# Mutating a nanobody against an Acinetobacter YHS domain-containing protein

The target is a YHS domain-containing protein from Acinetobacter, or possibly one domain of it. The site is a surface of strands and adjoining loops that mixes aromatic, acidic and glycine residues.

Target sequence: MKKILLILTCISISHFANAKTQNYILANGGGVDDNGLLLKNTQGKTIYAYCNQKCGPWFDHDEETGGQILKKQYIEKKVQADIQFEKNADRVAGPSADESFYFIKQIKFIE

Starting nanobody: QVQLQESGGGLVQAGGSLRLSCTASGRTFFLYTMGWFRQAPGKDREFVAAIRIDGVTTDNAGSVKGRFTISRDNAKNTVYLQMNSLKPEDTAVYYCAATRKGLSRLASDYGYWGQGTQVTVSS

The predicted pose of the binder on its target:
């Protein structure tokens, strides 16, 4: 009897851990000092979120800006991401620590 | 090189509304802070509003606070200025501008400029 209750508890915890992720279309991405992604939600609105070291090797060099831009193969791909609007706390160079931005907390491609 | 083009200017009566648009060329529009400035005849260029690349963080001049709203659509390479409760003192040429720097009220921080669109508010 005690072993069955433990299994149900683990399944419930896993579902709570995924409750904050949402589906997006990866519309674009890039940056100069710090990379980010332009994420399109289900209503067609776009949000720019800083990678926060959560993005993979998804970028090419961009000669126009001297920074990076999202590789064409990733444009319009579907992703599942947790993004949060929070204080910079010196993560992005240039802006003050007290300014707030969207930061990627988790992200993965879903096909 | 970003090229900017304003549209939506015109003649409007005091108390009326007008929506300006600024369309940008190039594939890196989403990496620019966008701003609106205005210049009346014989006066210096004046800051109106700016919006960060996040699309939600804005700065508005005190003279337009509560009446003007800046917004952007990065998928369409467009920034907007919704102008409500217009007054004769809002009469000016309105310029769209872009910078790689963060939010700024200083015209000298903006490296790219449109040609301007006239807004005339009659009493």
């Amino acid at each position: 009897m005690k072993k069955i209750l433990l299994i149900l508890t683990c399944i419930s915890i896993s579902h709570f851990a995924n409750a904050k992720t949402q589906n997006y279309i990866l519309a674009n991405g890039g940056g100069v000092d710090d990379n980010g992604l332009l994420l399109k939600n289900t209503q067609g609105k776009t949000i720019y979120a800083y990678c926060n070291q959560k993005c993979g090797p998804w970028f090419d060099h961009d000669e126009e800006t001297g920074g990076q831009i999202l590789k064409k193969q990733y444009i319009e791909k579907k992703v599942q991401a947790d993004i949060q609007f929070e204080k910079n706390a010196d993560r992005v160079a240039g802006p003050s620590a007290d300014e707030s931005f969207y930061f990627i907390k988790q992200i993965k491609f879903i096909e | 090189q970003v090229q900017l083009q304003e549209s939506g200017g015109g003649l409007v009566q005091a108390g009326g509304s007008l929506r300006l648009s600024c369309t940008a060329s190039g594939r890196t529009f989403f990496l620019y802070t966008m701003g609106w400035f205005r210049q009346a005849p014989g006066k210096d260029r004046e800051f109106v509003a700016a919006i960060r690349i996040d699309g939600v963080t804005t700065d508005n001049a005190g003279s337009v606070k509560g009446r003007f709203t800046i917004s952007r659509d990065n998928a369409k390479n467009t920034v907007y200025l919704q102008m409500n409760s217009l007054k004769p003192e809002d009469t000016a040429v309105y310029y769209c501008a872009a910078t790689r720097k963060g939010l700024s009220r200083l015209a000298s921080d903006y490296g790219y400029w449109g040609q301007g669109t006239q807004v005339t508010v009659s009493s």

Residues are numbered sequentially along each chain, without an antibody numbering scheme. Every structure and binding effect here is a computed prediction, however plausible, and none has been measured.

At the start, the nanobody's CDR1 loop lies against the target's Asn28 to Gly31, Tyr48, Glu64, Thr65 and Ile69. CDR2 meets the target's Tyr48, Phe85, Phe101 and Tyr102, and framework Asn74 rests on target Leu38. Each mutant is compared with the parent sequence, the best design so far, and replaces it only if predicted to bind better.

## R27N and V56M

Modelled binding after R27N and V56M moves neither up nor down to any clear degree. In CDR1, Arg27 lies against target Ile69, whereas asparagine makes a backbone hydrogen bond to target Asn28. In CDR2, Met56 keeps valine's contacts with target Phe85 and Tyr102. Neither mutation is kept.

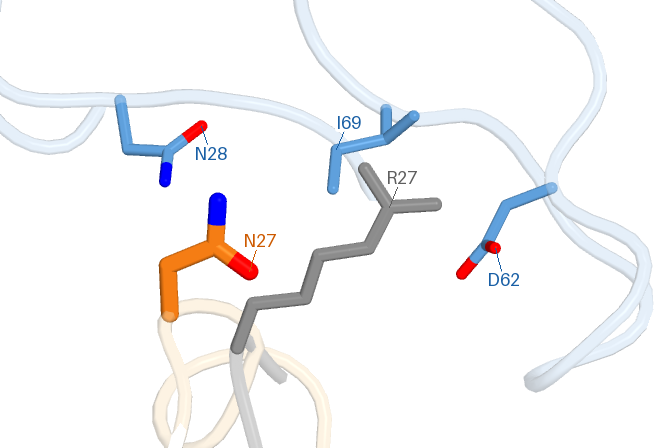
R27N, with the old side chain gray, the new one orange, and target Asn28, Asp62 and Ile69 blue. Here and below, any dashes link polar atoms that lie close in one sampled model; a bond that most other predictions lack is treated as absent in the text.

## T28S and R52G

The T28S/R52G mutant is predicted to associate about as readily as the parent sequence. Serine in CDR1 trades threonine's hydrogen bond to target Glu64 for one to Asp62. Glycine in CDR2 gives up arginine's contact with target Phe101, which appears dispensable here. The parent sequence stands.

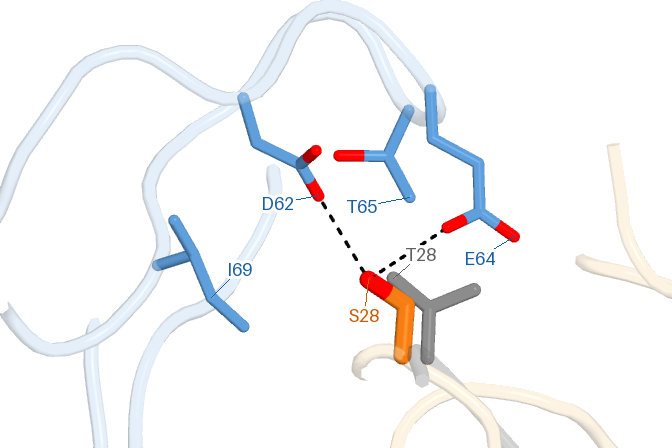
T28S beside target Asp62, Glu64, Thr65 and Ile69.

## D54S

After D54S, predicted affinity is about the same. CDR2's Asp54 only grazes target Tyr48 and Phe101, and serine only grazes Tyr48, so there is little to lose or gain. The mutation is dropped.

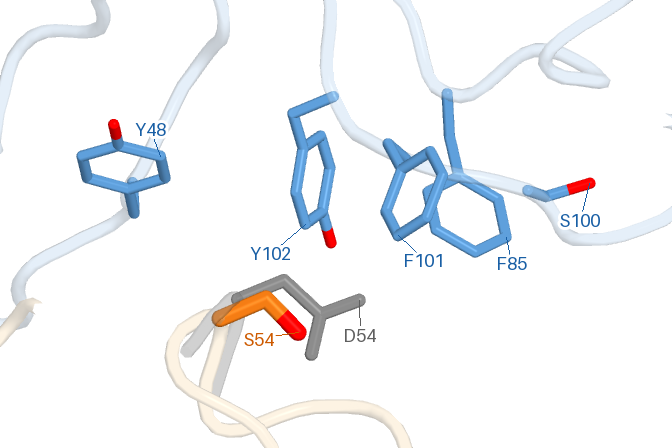
D54S near target Tyr48, Phe85 and Phe101.

## F30W

In the model, F30W shifts binding downward. CDR1's Phe30 sits against target Asn28, Gly29 and Tyr48, but the tryptophan mutant finds no reliable binding position. The larger ring may not fit there, and it is discarded.

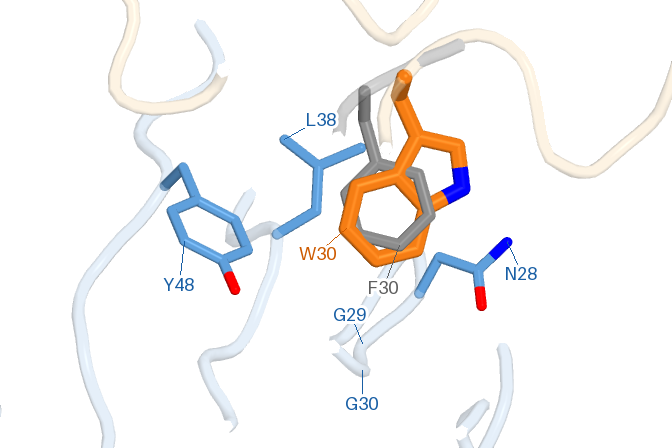
F30W with target Asn28, Gly29 and Tyr48.

## T28I and T57I

The T28I/T57I mutant is expected to bind about as readily as the parent sequence. Ile28 touches target Thr65 but cannot make threonine's hydrogen bond to Glu64. In CDR2, Ile57 picks up the contact with target Phe85 that the nanobody's Val56 loses. Neither is retained.

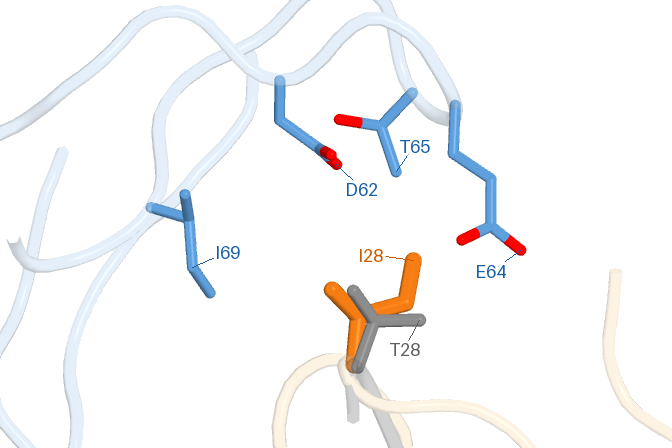
T28I beside target Asp62, Glu64 and Thr65.

## R52M and I53Y

With R52M and I53Y, computed affinity is lower. The original CDR2 residues rest on target Phe101 and Tyr48, respectively. The mutant cannot be placed with confidence, so contacts do not tell us which mutation is responsible. Both are dropped.

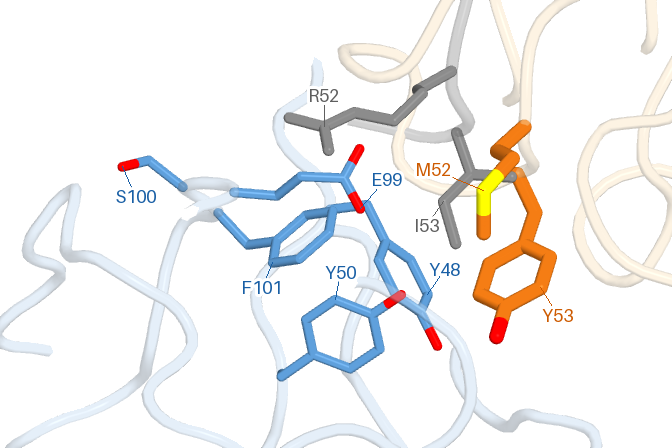
I53Y and R52M near target Tyr48, Tyr50 and Phe101.

## R27T and R52M

Predicted binding after R27T and R52M moves downward. The two arginines touch target Ile69 and Phe101, respectively, and the mutant again has no dependable pose. Met52 is common to this mutant and the last, but is never tested alone. The parent sequence stays.

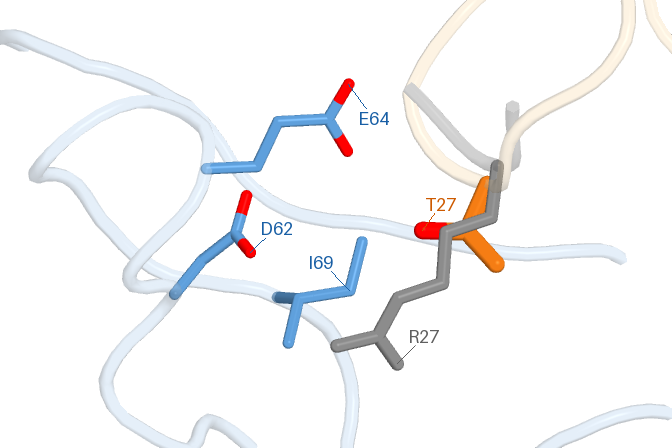
R27T near target Asp62, Glu64 and Ile69.

## F30L and D54N

The F30L/D54N mutant is predicted to associate more readily than the parent sequence. The smaller Leu30 still meets target Gly29 and Tyr48. Unlike the loosely engaged aspartate, Asn54 hydrogen-bonds to target Tyr50 and lies against Tyr50 and Phe101, which may suit a neutral amide better than a charge.

Elsewhere, the nanobody's Leu31 gains target Asp62 and Gln68, while its Thr28 leaves Glu64. The two mutations share the credit, and both enter the parent sequence.

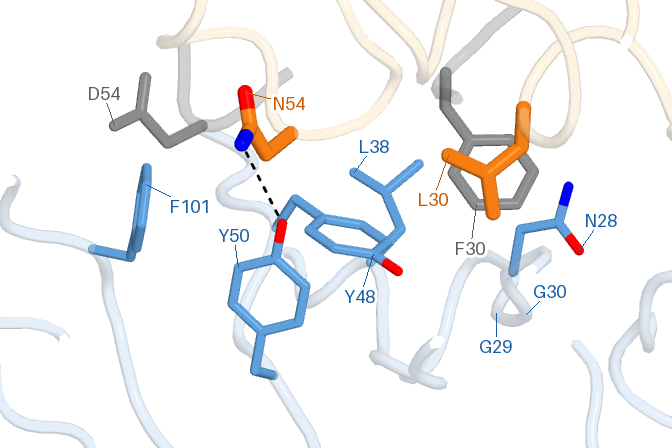
F30L and D54N with target Gly29, Tyr48, Tyr50 and Phe101.

## T57S

After T57S, modelled affinity is higher. Thr57 only brushes target Pro95, Glu99 and Phe101, whereas serine hydrogen-bonds to Glu99. Losing the methyl group may free the hydroxyl to face the carboxylate. Ser57 is carried forward.

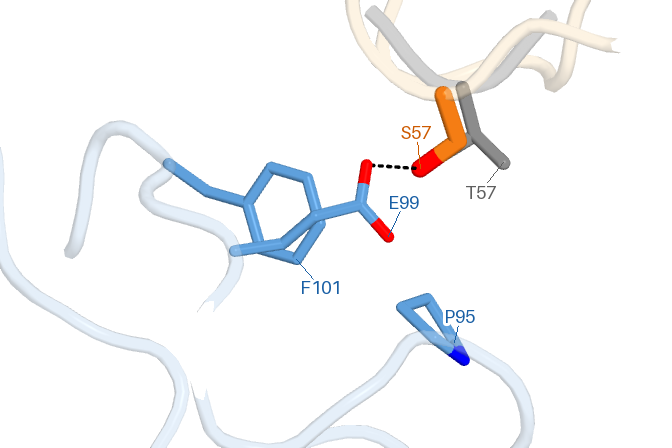
T57S near target Pro95, Glu99 and Phe101.

## L31Y and R100L

Per the model, binding after L31Y and R100L falls sharply. CDR1's Leu31 nestles among target Gly30, Gly31, Asp62, Thr65, Gln68 and Ile69; tyrosine keeps most of these, trading Gly30 for Val32. In CDR3, Leu100 still touches target Thr65 but lacks arginine's hydrogen bond to the Glu64 backbone. Crowding or the missing bond could be responsible, and neither mutation is kept.

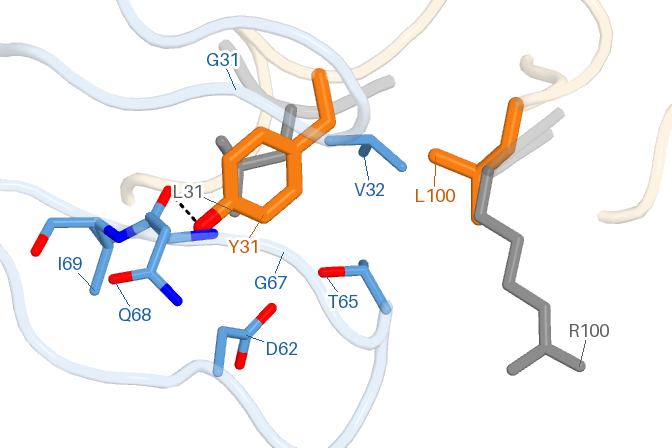
L31Y and R100L among target Gly31, Val32, Asp62, Thr65 and Ile69.

## S57K

The S57K mutant is expected to bind less readily than the parent sequence. Serine's hydrogen bond to target Glu99 disappears, and lysine makes no lasting contact. An opposite charge nearby does not guarantee a salt bridge, particularly for a long, flexible side chain. Ser57 stays.

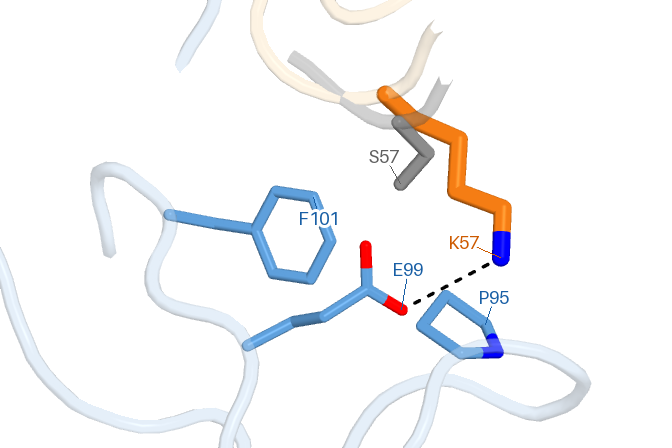
S57K near target Pro95, Glu99 and Phe101.

## L30I and N54I

With L30I and N54I, predicted affinity is lower. Ile30 touches target Ile69 in place of Tyr48. Ile54 keeps target Tyr48 but loses Phe101 and Tyr50, including the hydrogen bond. Both loosen the hold on the target's aromatic residues, a plausible cause of the decline. Both are rejected.

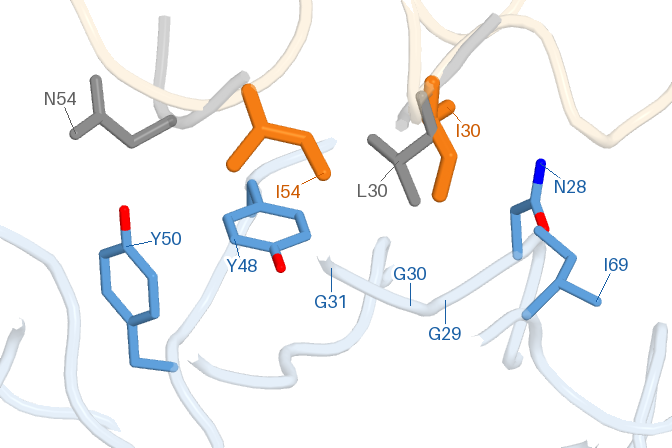
L30I and N54I with target Gly29, Tyr48, Tyr50 and Ile69.

## R27W

Computed binding after R27W moves steeply downward. In the current parent sequence, Arg27 bonds through its backbone to target Asn28, hydrogen-bonds to the backbone of target Leu70 and lies against Lys72. Tryptophan holds none of these contacts, perhaps because its rigid ring cannot settle here. Arg27 remains.

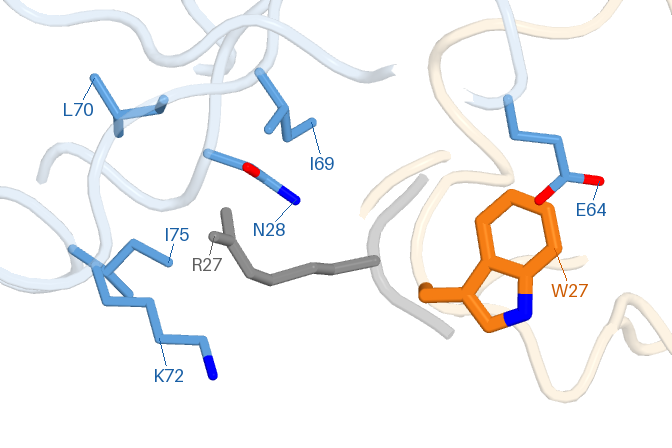
R27W near target Asn28, Leu70 and Lys72.

## T28L

The T28L mutant is predicted to associate far less readily than the parent sequence. Thr28 now only skims target Asp62 and Ile69. Leucine presses against both, and the nanobody's Leu31 loses target Gln68. Covering a carboxylate without offering it a hydrogen bond may be costly, although isoleucine is tolerated in the earlier double mutant, where it touches target Thr65 instead. Leucine is discarded.

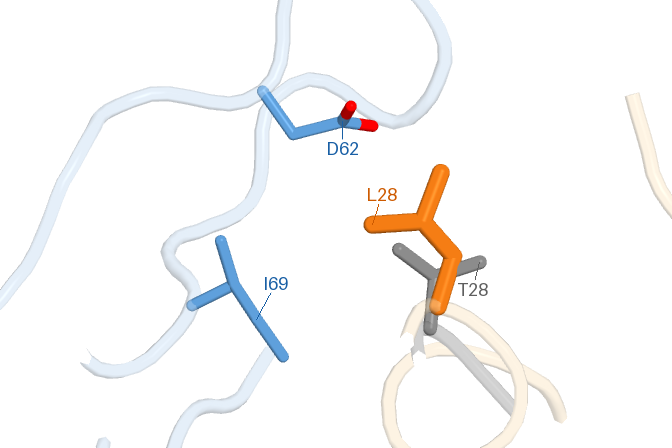
T28L with target Asp62 and Ile69.

## T28N

After T28N, predicted affinity is higher. Where threonine hardly engages, asparagine hydrogen-bonds to target Asp62 and Glu64. It is close to leucine in shape, so its amide probably makes the difference. Target Glu64 also gains bonds from the nanobody's Tyr32 and Val2 backbone, while losing one from Tyr112. The mutation joins the parent sequence.

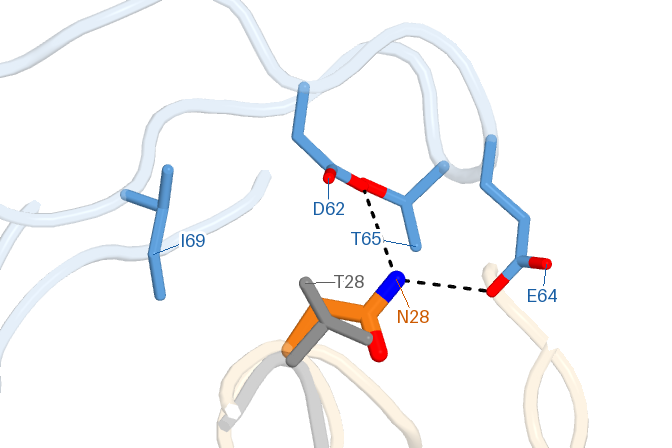
T28N beside target Asp62, Glu64 and Thr65.

## L30N

In the model, L30N sends binding sharply downward. Leu30 covers target Asn28, Gly29 and Tyr48, while the mutant has no trustworthy pose. This spot seems to need a nonpolar side chain, and leucine stays.

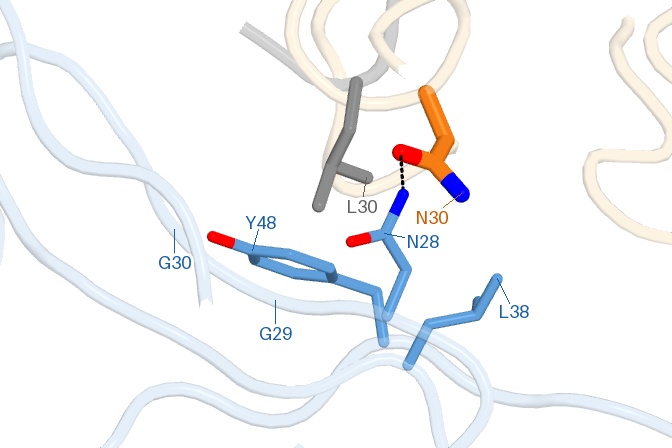
L30N with target Asn28, Gly29 and Tyr48.

## L31E and S57I

The L31E/S57I mutant is expected to bind far less readily than the parent sequence. No reliable pose emerges, so explanations are tentative. Glu31 would put a negative charge in leucine's niche beside target Asp62, and Ile57 cannot make serine's hydrogen bond to target Glu99. Neither is kept.

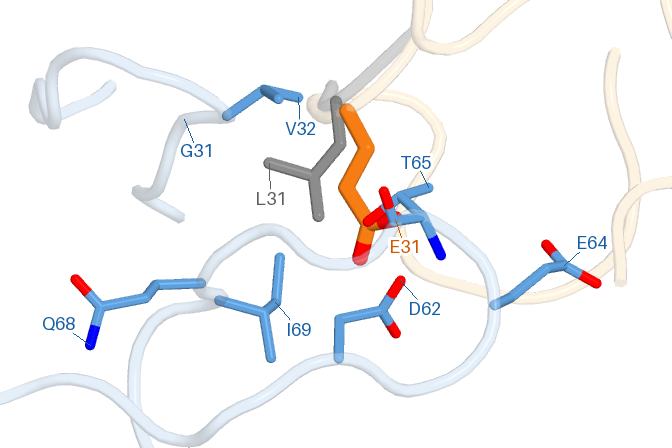
L31E, laid onto the parent's pose, among target Gly31, Asp62, Gln68 and Ile69.

## N28Y

After N28Y, modelled affinity is much lower. Tyrosine lies on target Asp62 and Ile69 without asparagine's hydrogen bonds to Asp62 and Glu64. The nanobody's Val2 and Tyr32 also lose their bonds to Glu64, and its Leu31 leaves target Gln68. As with leucine, bulk against Asp62 appears disruptive. The nanobody keeps Asn28.

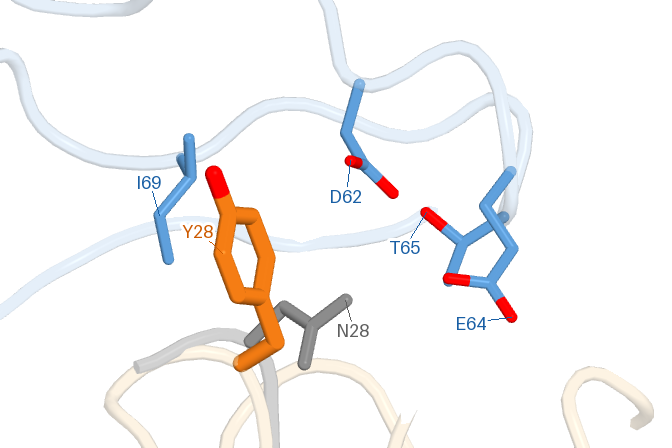
N28Y beside target Asp62, Glu64 and Ile69.

## Y32F and R52G

Predicted binding after Y32F and R52G moves upward. In CDR1, Phe32 stays against target Glu64 and Thr65 without tyrosine's hydrogen bond to Glu64, which CDR3's Tyr112 now bonds to again. Gly52 gives up arginine's contacts with target Gly94 and Pro95. The nanobody's Asn28 gains packing on target Asp62, but its Ser57 loses the bond to Glu99 and its Gln1 a backbone bond to Glu64. These exchanges do not clearly explain the gain or assign it to either mutation. Both are kept.

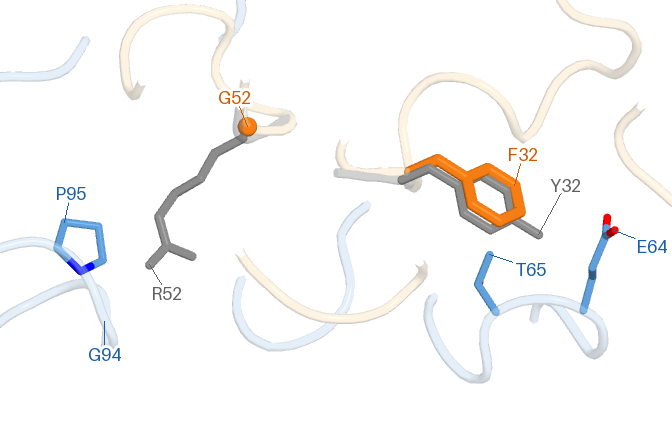
Y32F and R52G with target Glu64, Thr65, Gly94 and Pro95.

## The resulting nanobody

The best design carries T28N, F30L, Y32F, R52G, D54N and T57S. It is predicted to bind far better than the starting nanobody, with a confidently modelled interface.

Final sequence: QVQLQESGGGLVQAGGSLRLSCTASGRNFLLFTMGWFRQAPGKDREFVAAIGINGVSTDNAGSVKGRFTISRDNAKNTVYLQMNSLKPEDTAVYYCAATRKGLSRLASDYGYWGQGTQVTVSS

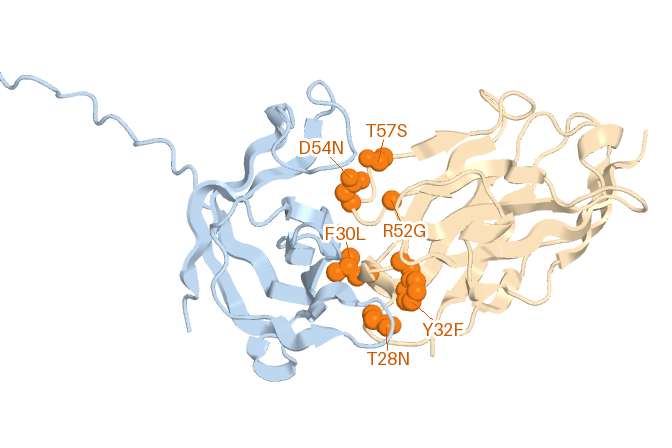
The whole final complex, with the target pale blue, the nanobody pale orange and the mutated side chains as orange spheres.

## What this target wants from a binder

The predictions favor an interface led by CDR1, with hydrogen-bond donors facing the target's acidic residues. The nanobody's Asn28 bonds to target Asp62 and Glu64, and its Val2 backbone, Arg100 and Tyr112 also engage Glu64. Its Arg27 anchors to target Asn28 and Leu70. Avoid tryptophan at nanobody position 27, and leucine or tyrosine at 28.

Beside these polar contacts, the predictions favor moderately sized nonpolar side chains: Leu30 against target Gly29 and Tyr48, Leu31 between the glycine stretch and Ile69, and Phe32 over Glu64 and Thr65. Tryptophan and asparagine fare poorly at nanobody position 30. So do tyrosine and glutamate at 31, though only tested in double mutants.

In CDR2, the favored arrangement sets Ile53, Asn54 and Val56 on the aromatic patch of target Tyr48, Tyr50 and Phe101, with Asn54 bonding to Tyr50. Nanobody position 52 needs no side chain, and methionine there is suspect. At 57, serine is preferred to threonine or lysine, although its bond to target Glu99 is absent from the final model.